User: The target is PTS glucose transporter subunit IIA from a Scrofimicrobium species: MSRDFILEAPVRGTVSPLAQVPDRAFADEMLGPGIALDPTDTGTVTVGAPAAGLIRTIHPHAFVLQVSPKLAALVHLGIDTYRAGADQFKMLIEPGRYVNRMEPIIEWNIDRTVESKFAPWVVVTILGFHTDEMSLTPAVEYGDRVCPGQQILQLHCDQD

The starting design is a 63-residue minibinder: MSREERWELLRKLLRNVARRIERALEDPGSGDVSEEAANYQLAFLQDLYVVLEELEKAEEEEQ

This is the structural model for those sequences.
């Protein structure tokens, strides 16, 4: 049974390729393909779930949302932001919760991150991606500005 | 690079990052990473590793 998954922007921002992210693991797609957002809001923002699914794990700066047995989205807030400490983030959801699209997951004080000299890029990457069985189609172009809940990625999964 | 080689490289990357953080915790006065920050990054990396292992096993079961 084939399935389609729509991923939505967790924050307001400007779409950028993963290759521009200043972290080799993300830029080289070691964890999978995806997209980066350069946030355009200031102050405290609410980070929304990019799809309906199960919160497999959540930490101050990141969460993993499982959308099927073989597929999860990693949402990572900023680059090396764990070094800035946890008090820039407030986790709103316990792990093991099923959430709907755009349900609030983390409150993030982006100004505090930038003031501490960390890049606030938001990475959305597809864990478990295999080109043999899956294709990822961007719903946006690099340089586009997106709002929370706007479609950014469509994932198609083949299954026998 | 084969899929299996990519997976092994990723496992090595995650293990090396975790080890560097653990060594920073053992070196008083390094100053680069607070104990609080190091602990939640290690917890995140461990959880991420488990997720990746489970996703890989799910794919293998369909072969």
């Amino acid at each position: 049974m084939s399935r389609d998954f729509i991923l939505e922007a967790p924050v307001r921002g400007t779409v950028s390729p993963l290759a521009q992210v200043p972290d080799r693991a993300f830029a080289d797609e070691m964890l999978g393909p995806g997209i980066a957002l350069d946030p355009t809001d200031t102050g405290t923002v609410t980070v929304g779930a990019p799809a309906a699914g199960l919160i497999r794990t959540i930490h101050p700066h990141a969460f993993v949302l499982q959308v099927s047995p073989k597929l999860a989205a990693l949402v990572h807030l900023g680059i090396d932001t764990y070094r800035a400490g946890a008090d820039q983030f407030k986790m709103l959801i316990e792990p093991g919760r099923y959430v709907n699209r755009m349900e609030p997951i983390i409150e993030w004080n982006i100004d505090r991150t930038v003031e501490s000299k960390f890049a606030p890029w938001v990475v959305v990457t597809i864990l478990g991606f295999h080109t043999d069985e899956m294709s990822l189609t961007p719903a946006v172009e690099y340089g586009d500005r997106v709002c929370p809940g706007q479609q950014i990625l469509q994932l198609h999964c083949d299954q026998d | 690079m084969s899929r299996e080689e990519r997976w092994e490289l990723l496992r090595k990357l995650l293990r090396n990052v975790a080890r560097r953080i653990e060594r920073a915790l053992e070196d008083p006065g390094s100053g680069d990473v607070s104990e609080e920050a190091a602990n939640y990054q290690l917890a995140f990396l461990q959880d991420l590793y488990v997720v990746l292992e489970e996703l890989e096993k799910a794919e293998e079961e369909e072969q």

Where does it sit?

Reply: Binder helix 1 lies against the target's Met30 and Leu31 loop. Helix 2 runs from target Tyr82, across a histidine-rich patch, to target Lys70. All structures and binding outcomes here are computed, and none is measured.

User: Taking this design as the template, what happens with binder Arg3 to Met plus Leu48 to Lys?

Reply: Predicted affinity falls sharply. In the template, Arg3 hydrogen-bonds to target His130 and Leu48 rests on target Leu31. The variant cannot be placed reliably. Losing that bond or putting a charge beside a nonpolar residue could be responsible.

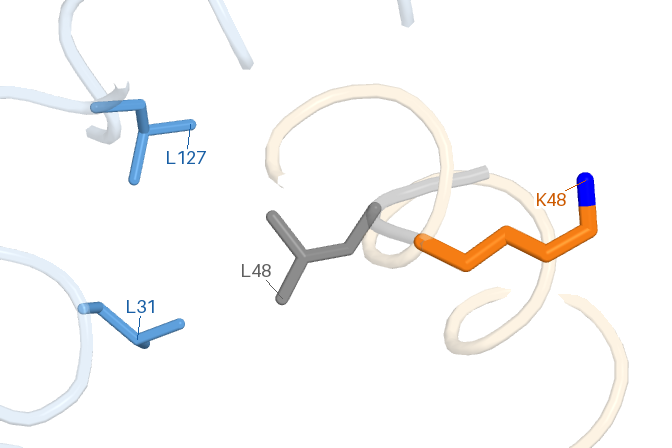
Leu48 to Lys, overlaid on the template's pose near target Leu31 and Leu127, with the old side chain gray, the new orange and target residues blue. Only one of the repeated predictions is pictured each time, with dashes for its possible hydrogen bonds; some don't hold up in repeat predictions, and the text doesn't count them.

User: What about Glu5 to Val, in helix 1?

Reply: It scores far below the template. Glu5 has no stable target contact, yet the variant has no trustworthy pose, so contacts don't explain the result.

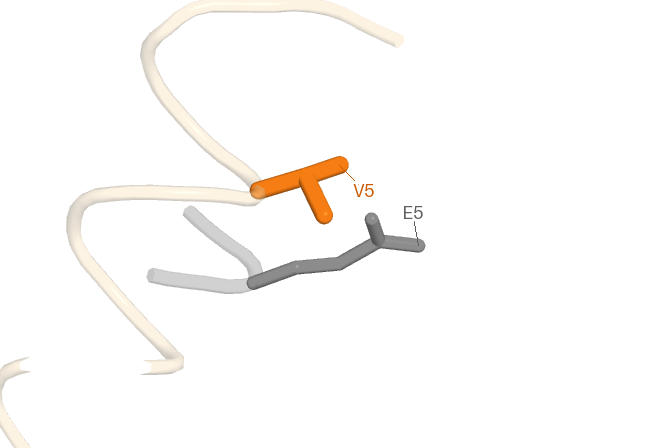
Glu5 to Val, overlaid on the template's pose, with no target residue near enough to draw.

User: And Val50 to Thr, in helix 2?

Reply: Predicted affinity is about unchanged, so the template stays. Val50 only grazes target Arg56, and the similarly sized threonine makes no lasting contact, so little seems to be at stake.

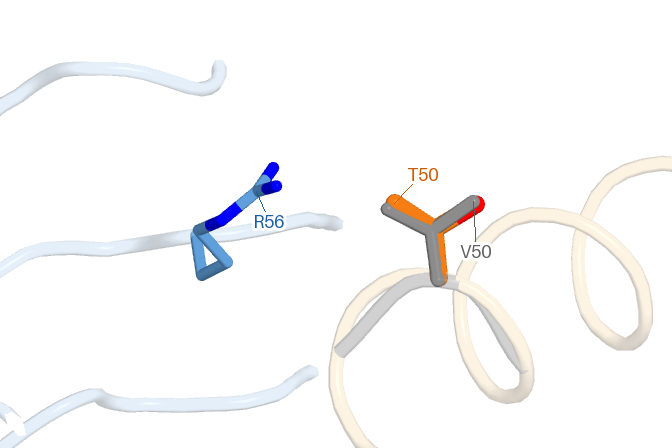
Val50 to Thr beside target Arg56.

User: What does Leu10 to Ser do in helix 1?

Reply: Predicted affinity rises, and this becomes the template. Leu10 lay against target Leu31, whereas serine's hydroxyl bonds to the target's Met30 backbone. Binder Leu13 and Leu14 now reach Leu31 as binder Leu48 leaves it, and binder Trp7 meets target Gly128. The smaller side chain may let the helix settle against the loop.

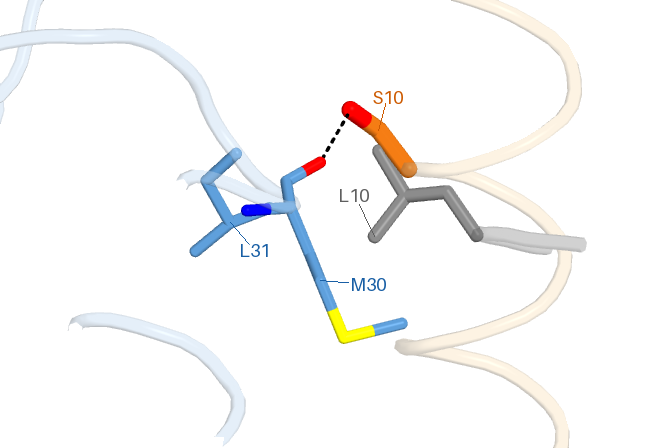
Leu10 to Ser with target Met30 and Leu31.

User: How does Leu14 to Glu fare, one turn along?

Reply: It is a much poorer predicted binder. Leucine covers target Leu31, while glutamate finds no steady partner, and binder Trp7 loses target Gly128. A new salt bridge from binder Arg20 to target Asp23 apparently cannot make up for the lost nonpolar packing.

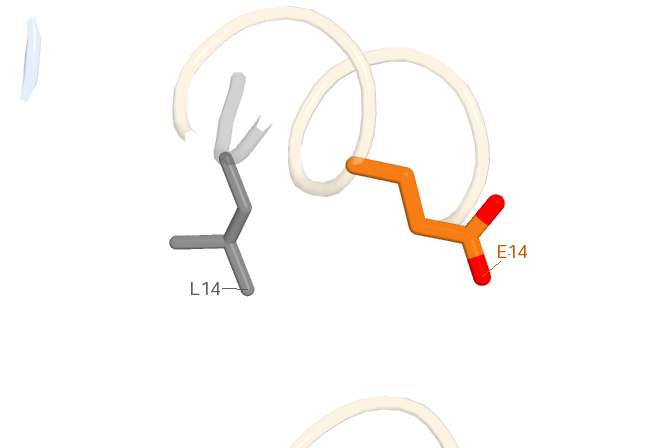
Leu14 to Glu, with the old binder overlaid on the new pose and no target residue within drawing range.

User: Suppose helix 2 takes Phe44 to Glu and Leu52 to Val?

Reply: Predicted affinity decreases. The Phe44 ring nestles among target His59, His61, Ala62, Leu74 and His76. Glutamate hydrogen-bonds to His61 and still touches His59, but loses the rest. The shorter Val52 also gives up target Leu127. Either loss of packing could matter.

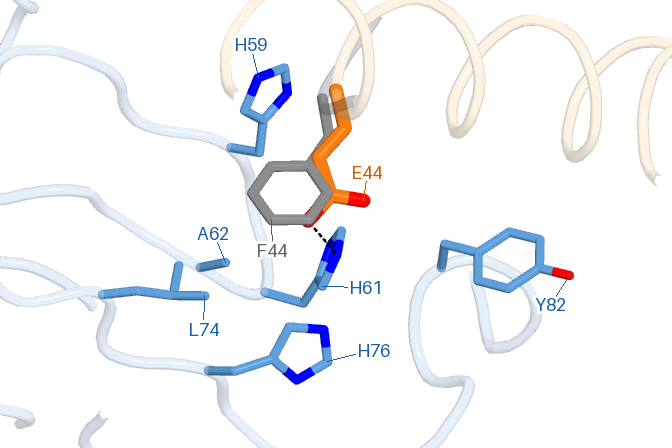
Phe44 to Glu among target His59, His61, Ala62, Leu74 and His76.

User: And Tyr40 to Val, in the same helix?

Reply: This variant scores above the template and replaces it. Tyrosine touched target Pro60, His61, Tyr82 and Ala86 and hydrogen-bonded to His61, while valine keeps only Pro60. The contacts don't explain the gain, though the large ring may have been an awkward fit.

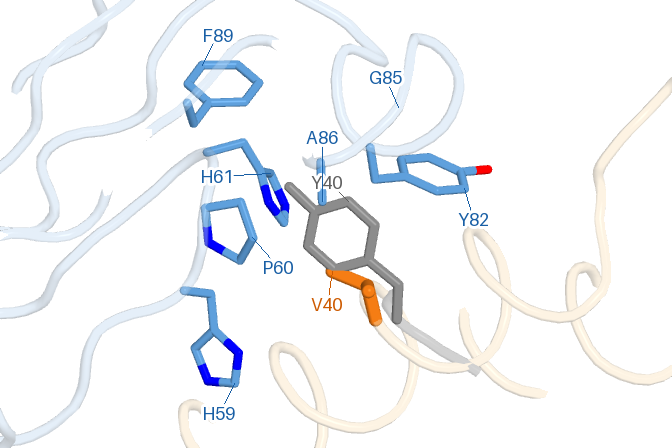
Tyr40 to Val near target Pro60, His61, Tyr82 and Ala86.

User: What about Leu55 to Trp, farther along helix 2?

Reply: Predicted affinity falls steeply. Leucine sits against target Lys70, Leu71 and Leu127. Tryptophan adds target Ala72, Gly128 and a bond to the Pro69 backbone, but binder Val51, Leu52 and Ala58 lose contacts. Its bulk may displace these neighbours.

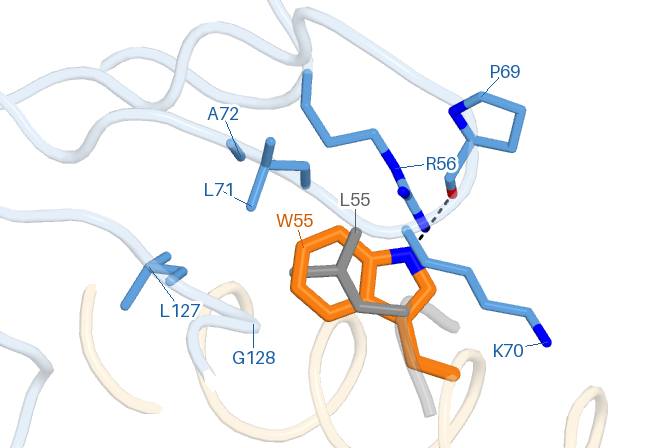
Leu55 to Trp with target Pro69, Lys70, Leu71, Ala72, Leu127 and Gly128.

User: How about Arg6 to Tyr with Leu9 to Thr, in helix 1?

Reply: Predicted affinity increases, and both substitutions enter the template. Arg6 bonded to the target backbone at Glu29 and Phe129. Tyrosine bonds to it at Leu31 and Gly128 instead, and lays its ring against those residues and target Leu127. Thr9 keeps leucine's contact with target Met30. Binder Ser10 loses its hydrogen bond, while binder Arg3 gains a salt bridge to target Glu133. Tyrosine's mix of packing and bonding plausibly helps, but neither substitution is tested alone.

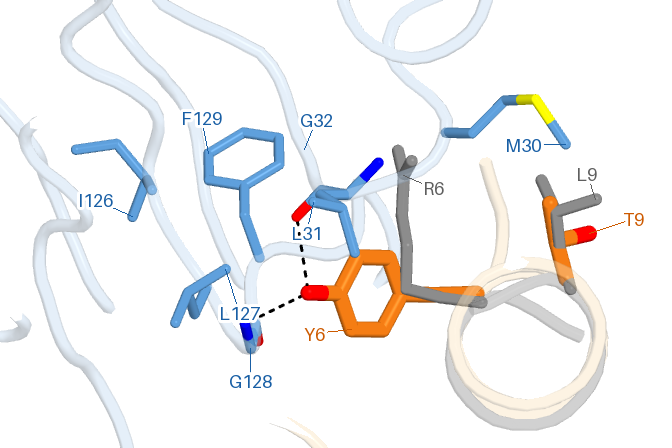
Arg6 to Tyr and Leu9 to Thr with target Met30, Leu31, Leu127 and Gly128.

User: What comes of Ala58 to Leu, in helix 2?

Reply: It is far inferior by the score. Both side chains touch target Pro69, but distant binder Met1 and Arg3 lose backbone hydrogen bonds. The larger residue may shift the whole binder.

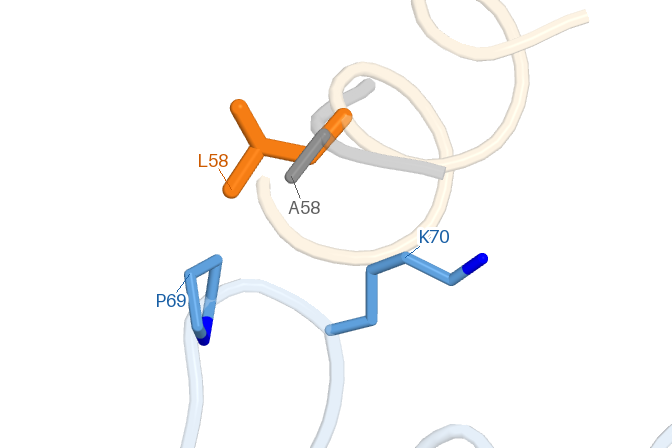
Ala58 to Leu beside target Pro69 and Lys70.

User: And Leu13 to Gln with Ile21 to Leu, in helix 1?

Reply: Predicted affinity decreases greatly. Leu13 touches target Ala25, Met30 and Leu31, whereas glutamine retains only Met30, and binder Tyr6 loses Leu31 too. Position 21 just brushes target Tyr82 either way. A looser hold on the loop is a possible cause, but neither substitution can be singled out.

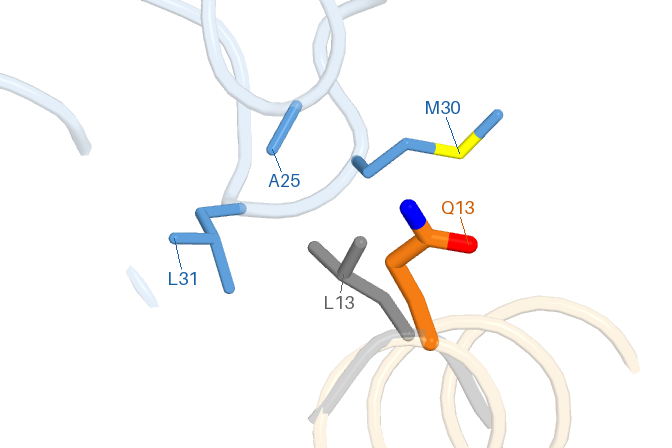
Leu13 to Gln with target Ala25, Met30 and Leu31.

User: What does Met1 to Arg do at the binder's tip?

Reply: It scores level with the template and isn't kept. Packing against target Met30 gives way to hydrogen bonds with the target's Asp28 and Glu29 backbone, apparently an even trade. The binder's main-chain bonds to target Thr131 persist.

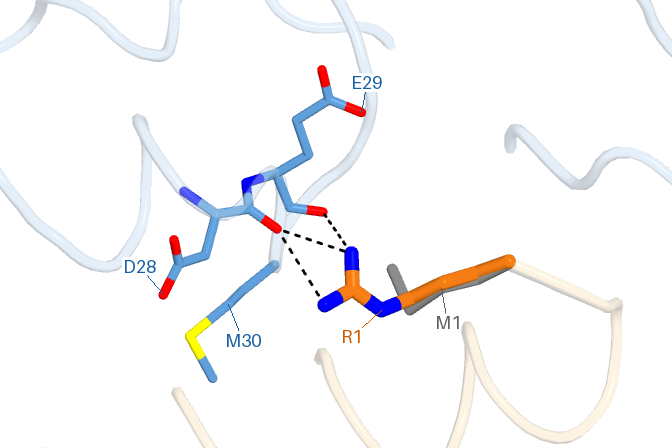
Met1 to Arg near target Asp28, Glu29 and Met30.

User: What if Gln41 to Glu accompanies Leu55 to Trp?

Reply: The variant is a poorer predicted binder. Glu41 preserves glutamine's bond to target His61 and its contact with target Tyr82. Trp55 again reaches target Ala72 and Gly128, while binder Met1 and Arg3 lose contacts. Its earlier showing makes tryptophan the likelier cause.

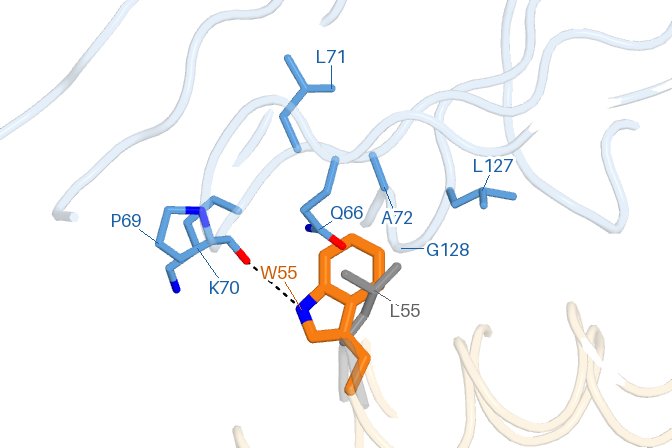
Leu55 to Trp near target Lys70, Leu71, Ala72, Leu127 and Gly128.

User: And Leu13 to Glu with Arg20 to Lys?

Reply: Predicted affinity holds about steady, and the template stands. Glu13 keeps target Ala25 and Met30 but loses Leu31, and neither residue at binder position 20 has a stable contact. So position 13 can apparently be polar, and polarity alone doesn't explain the Gln13 variant.

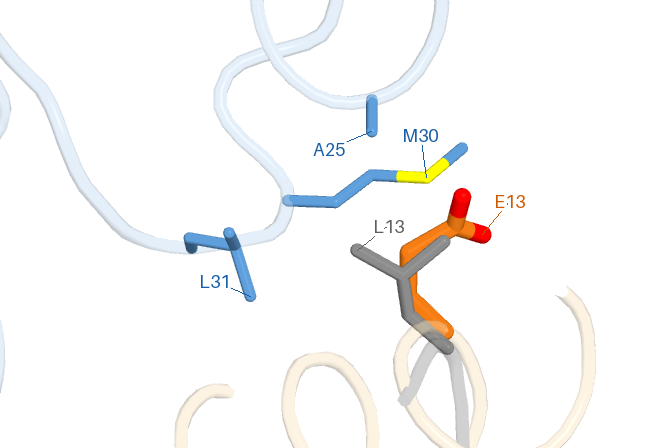
Leu13 to Glu with target Ala25, Met30 and Leu31.

User: How does Ser2 to Ala with Glu5 to Val compare?

Reply: It scores below the template. Ser2's faint contact with target His130, Thr131 and Asp132 disappears, and binder Met1 loses target Met30 and Thr131. Position 5 still has no steady partner. Valine's earlier result makes it suspect, perhaps because it suits a helix less well than glutamate.

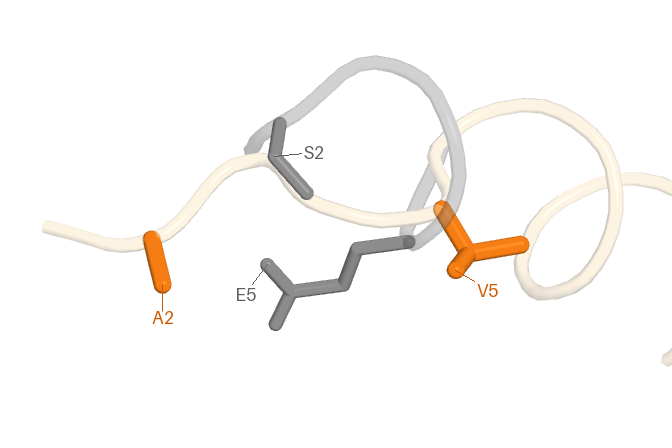
Ser2 to Ala and Glu5 to Val, with the old binder overlaid on the new pose and no target residue close enough to show.

User: What about Leu55 to Trp alone on this template?

Reply: Predicted affinity falls. The ring adds target Ala72 and Gly128, but binder Met1, Arg3 and Leu14 lose contacts. Tryptophan is thus unfavorable without Glu41, probably because accommodating it disturbs the fit elsewhere.

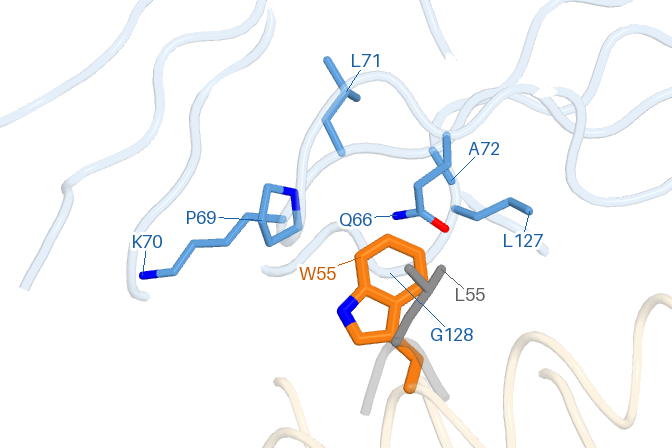
Leu55 to Trp among target Gln66, Lys70, Leu71, Ala72, Leu127 and Gly128.

User: And Ser2 to Ala with Asn16 to Val?

Reply: The variant is comparable by the score and isn't adopted. Ala2 skims target His130, Thr131 and Asp132 as serine does, and binder position 16 has no lasting contact either way. This further implicates Val5 in the earlier pair.

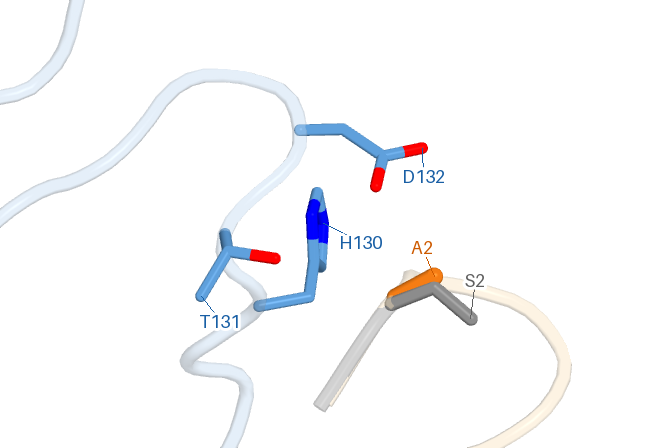
Ser2 to Ala beside target His130, Thr131 and Asp132.

User: What happens with Gln41 to Glu plus Glu54 to Asp?

Reply: Predicted affinity hardly moves, so the template stays. Glu41 maintains the contacts with target His61 and Tyr82, and the shorter Asp54 still forms a salt bridge with target Arg56. Both seem to preserve the chemistry that matters.

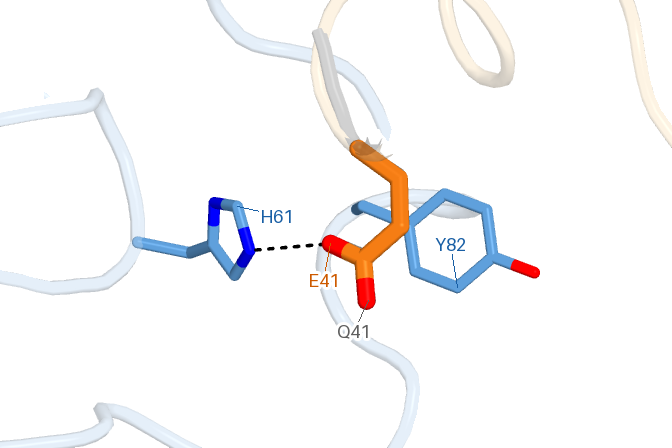
Gln41 to Glu with target His61 and Tyr82.

User: Which design is best overall?

Reply: The one carrying Leu10 to Ser, Tyr40 to Val, Arg6 to Tyr and Leu9 to Thr. It has a confidently modelled interface and is a far better predicted binder than the start: MSREEYWETSRKLLRNVARRIERALEDPGSGDVSEEAANVQLAFLQDLYVVLEELEKAEEEEQ

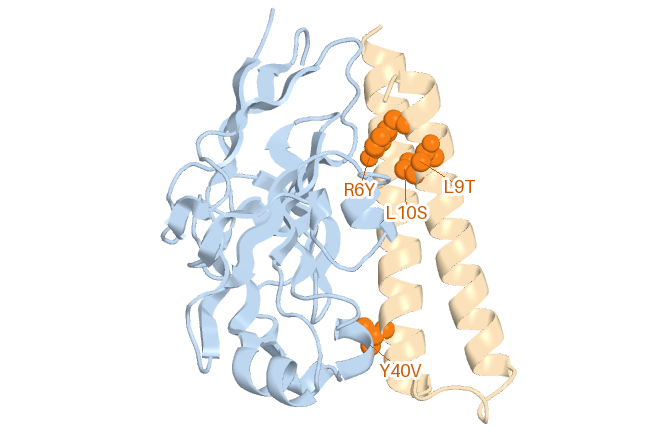
The final complex, with the target pale blue, the binder pale orange and side chains that differ from the start as orange spheres.

User: What does this target want from a binder?

Reply: On helix 1, the predictions favor covering target Met30 and Leu31, with a small residue at position 10, nonpolar Leu14, and Tyr6 paired with Thr9. Binder Met1 and Arg3 hold the target loop from His130 to Glu133.

On helix 2, they favor compact Val40, aromatic Phe44 in the histidine patch, and leucines at 52 and 55 against target Leu127, although Phe44 and Leu52 are only tested together. Polar partners complete the modelled interface: Gln or Glu at 41 for target His61, Asp47 for target Thr57 and His59, and acids at 54 and 62 for target Arg56 and Lys70.

The predictions argue against tryptophan at 55, leucine at 58, glutamate at 14 and valine at 5. They also disfavor the pairs Met3 with Lys48, Glu44 with Val52, and Gln13 with Leu21. Overall, they favor side chains that let both helices sit well over those that merely add local contacts.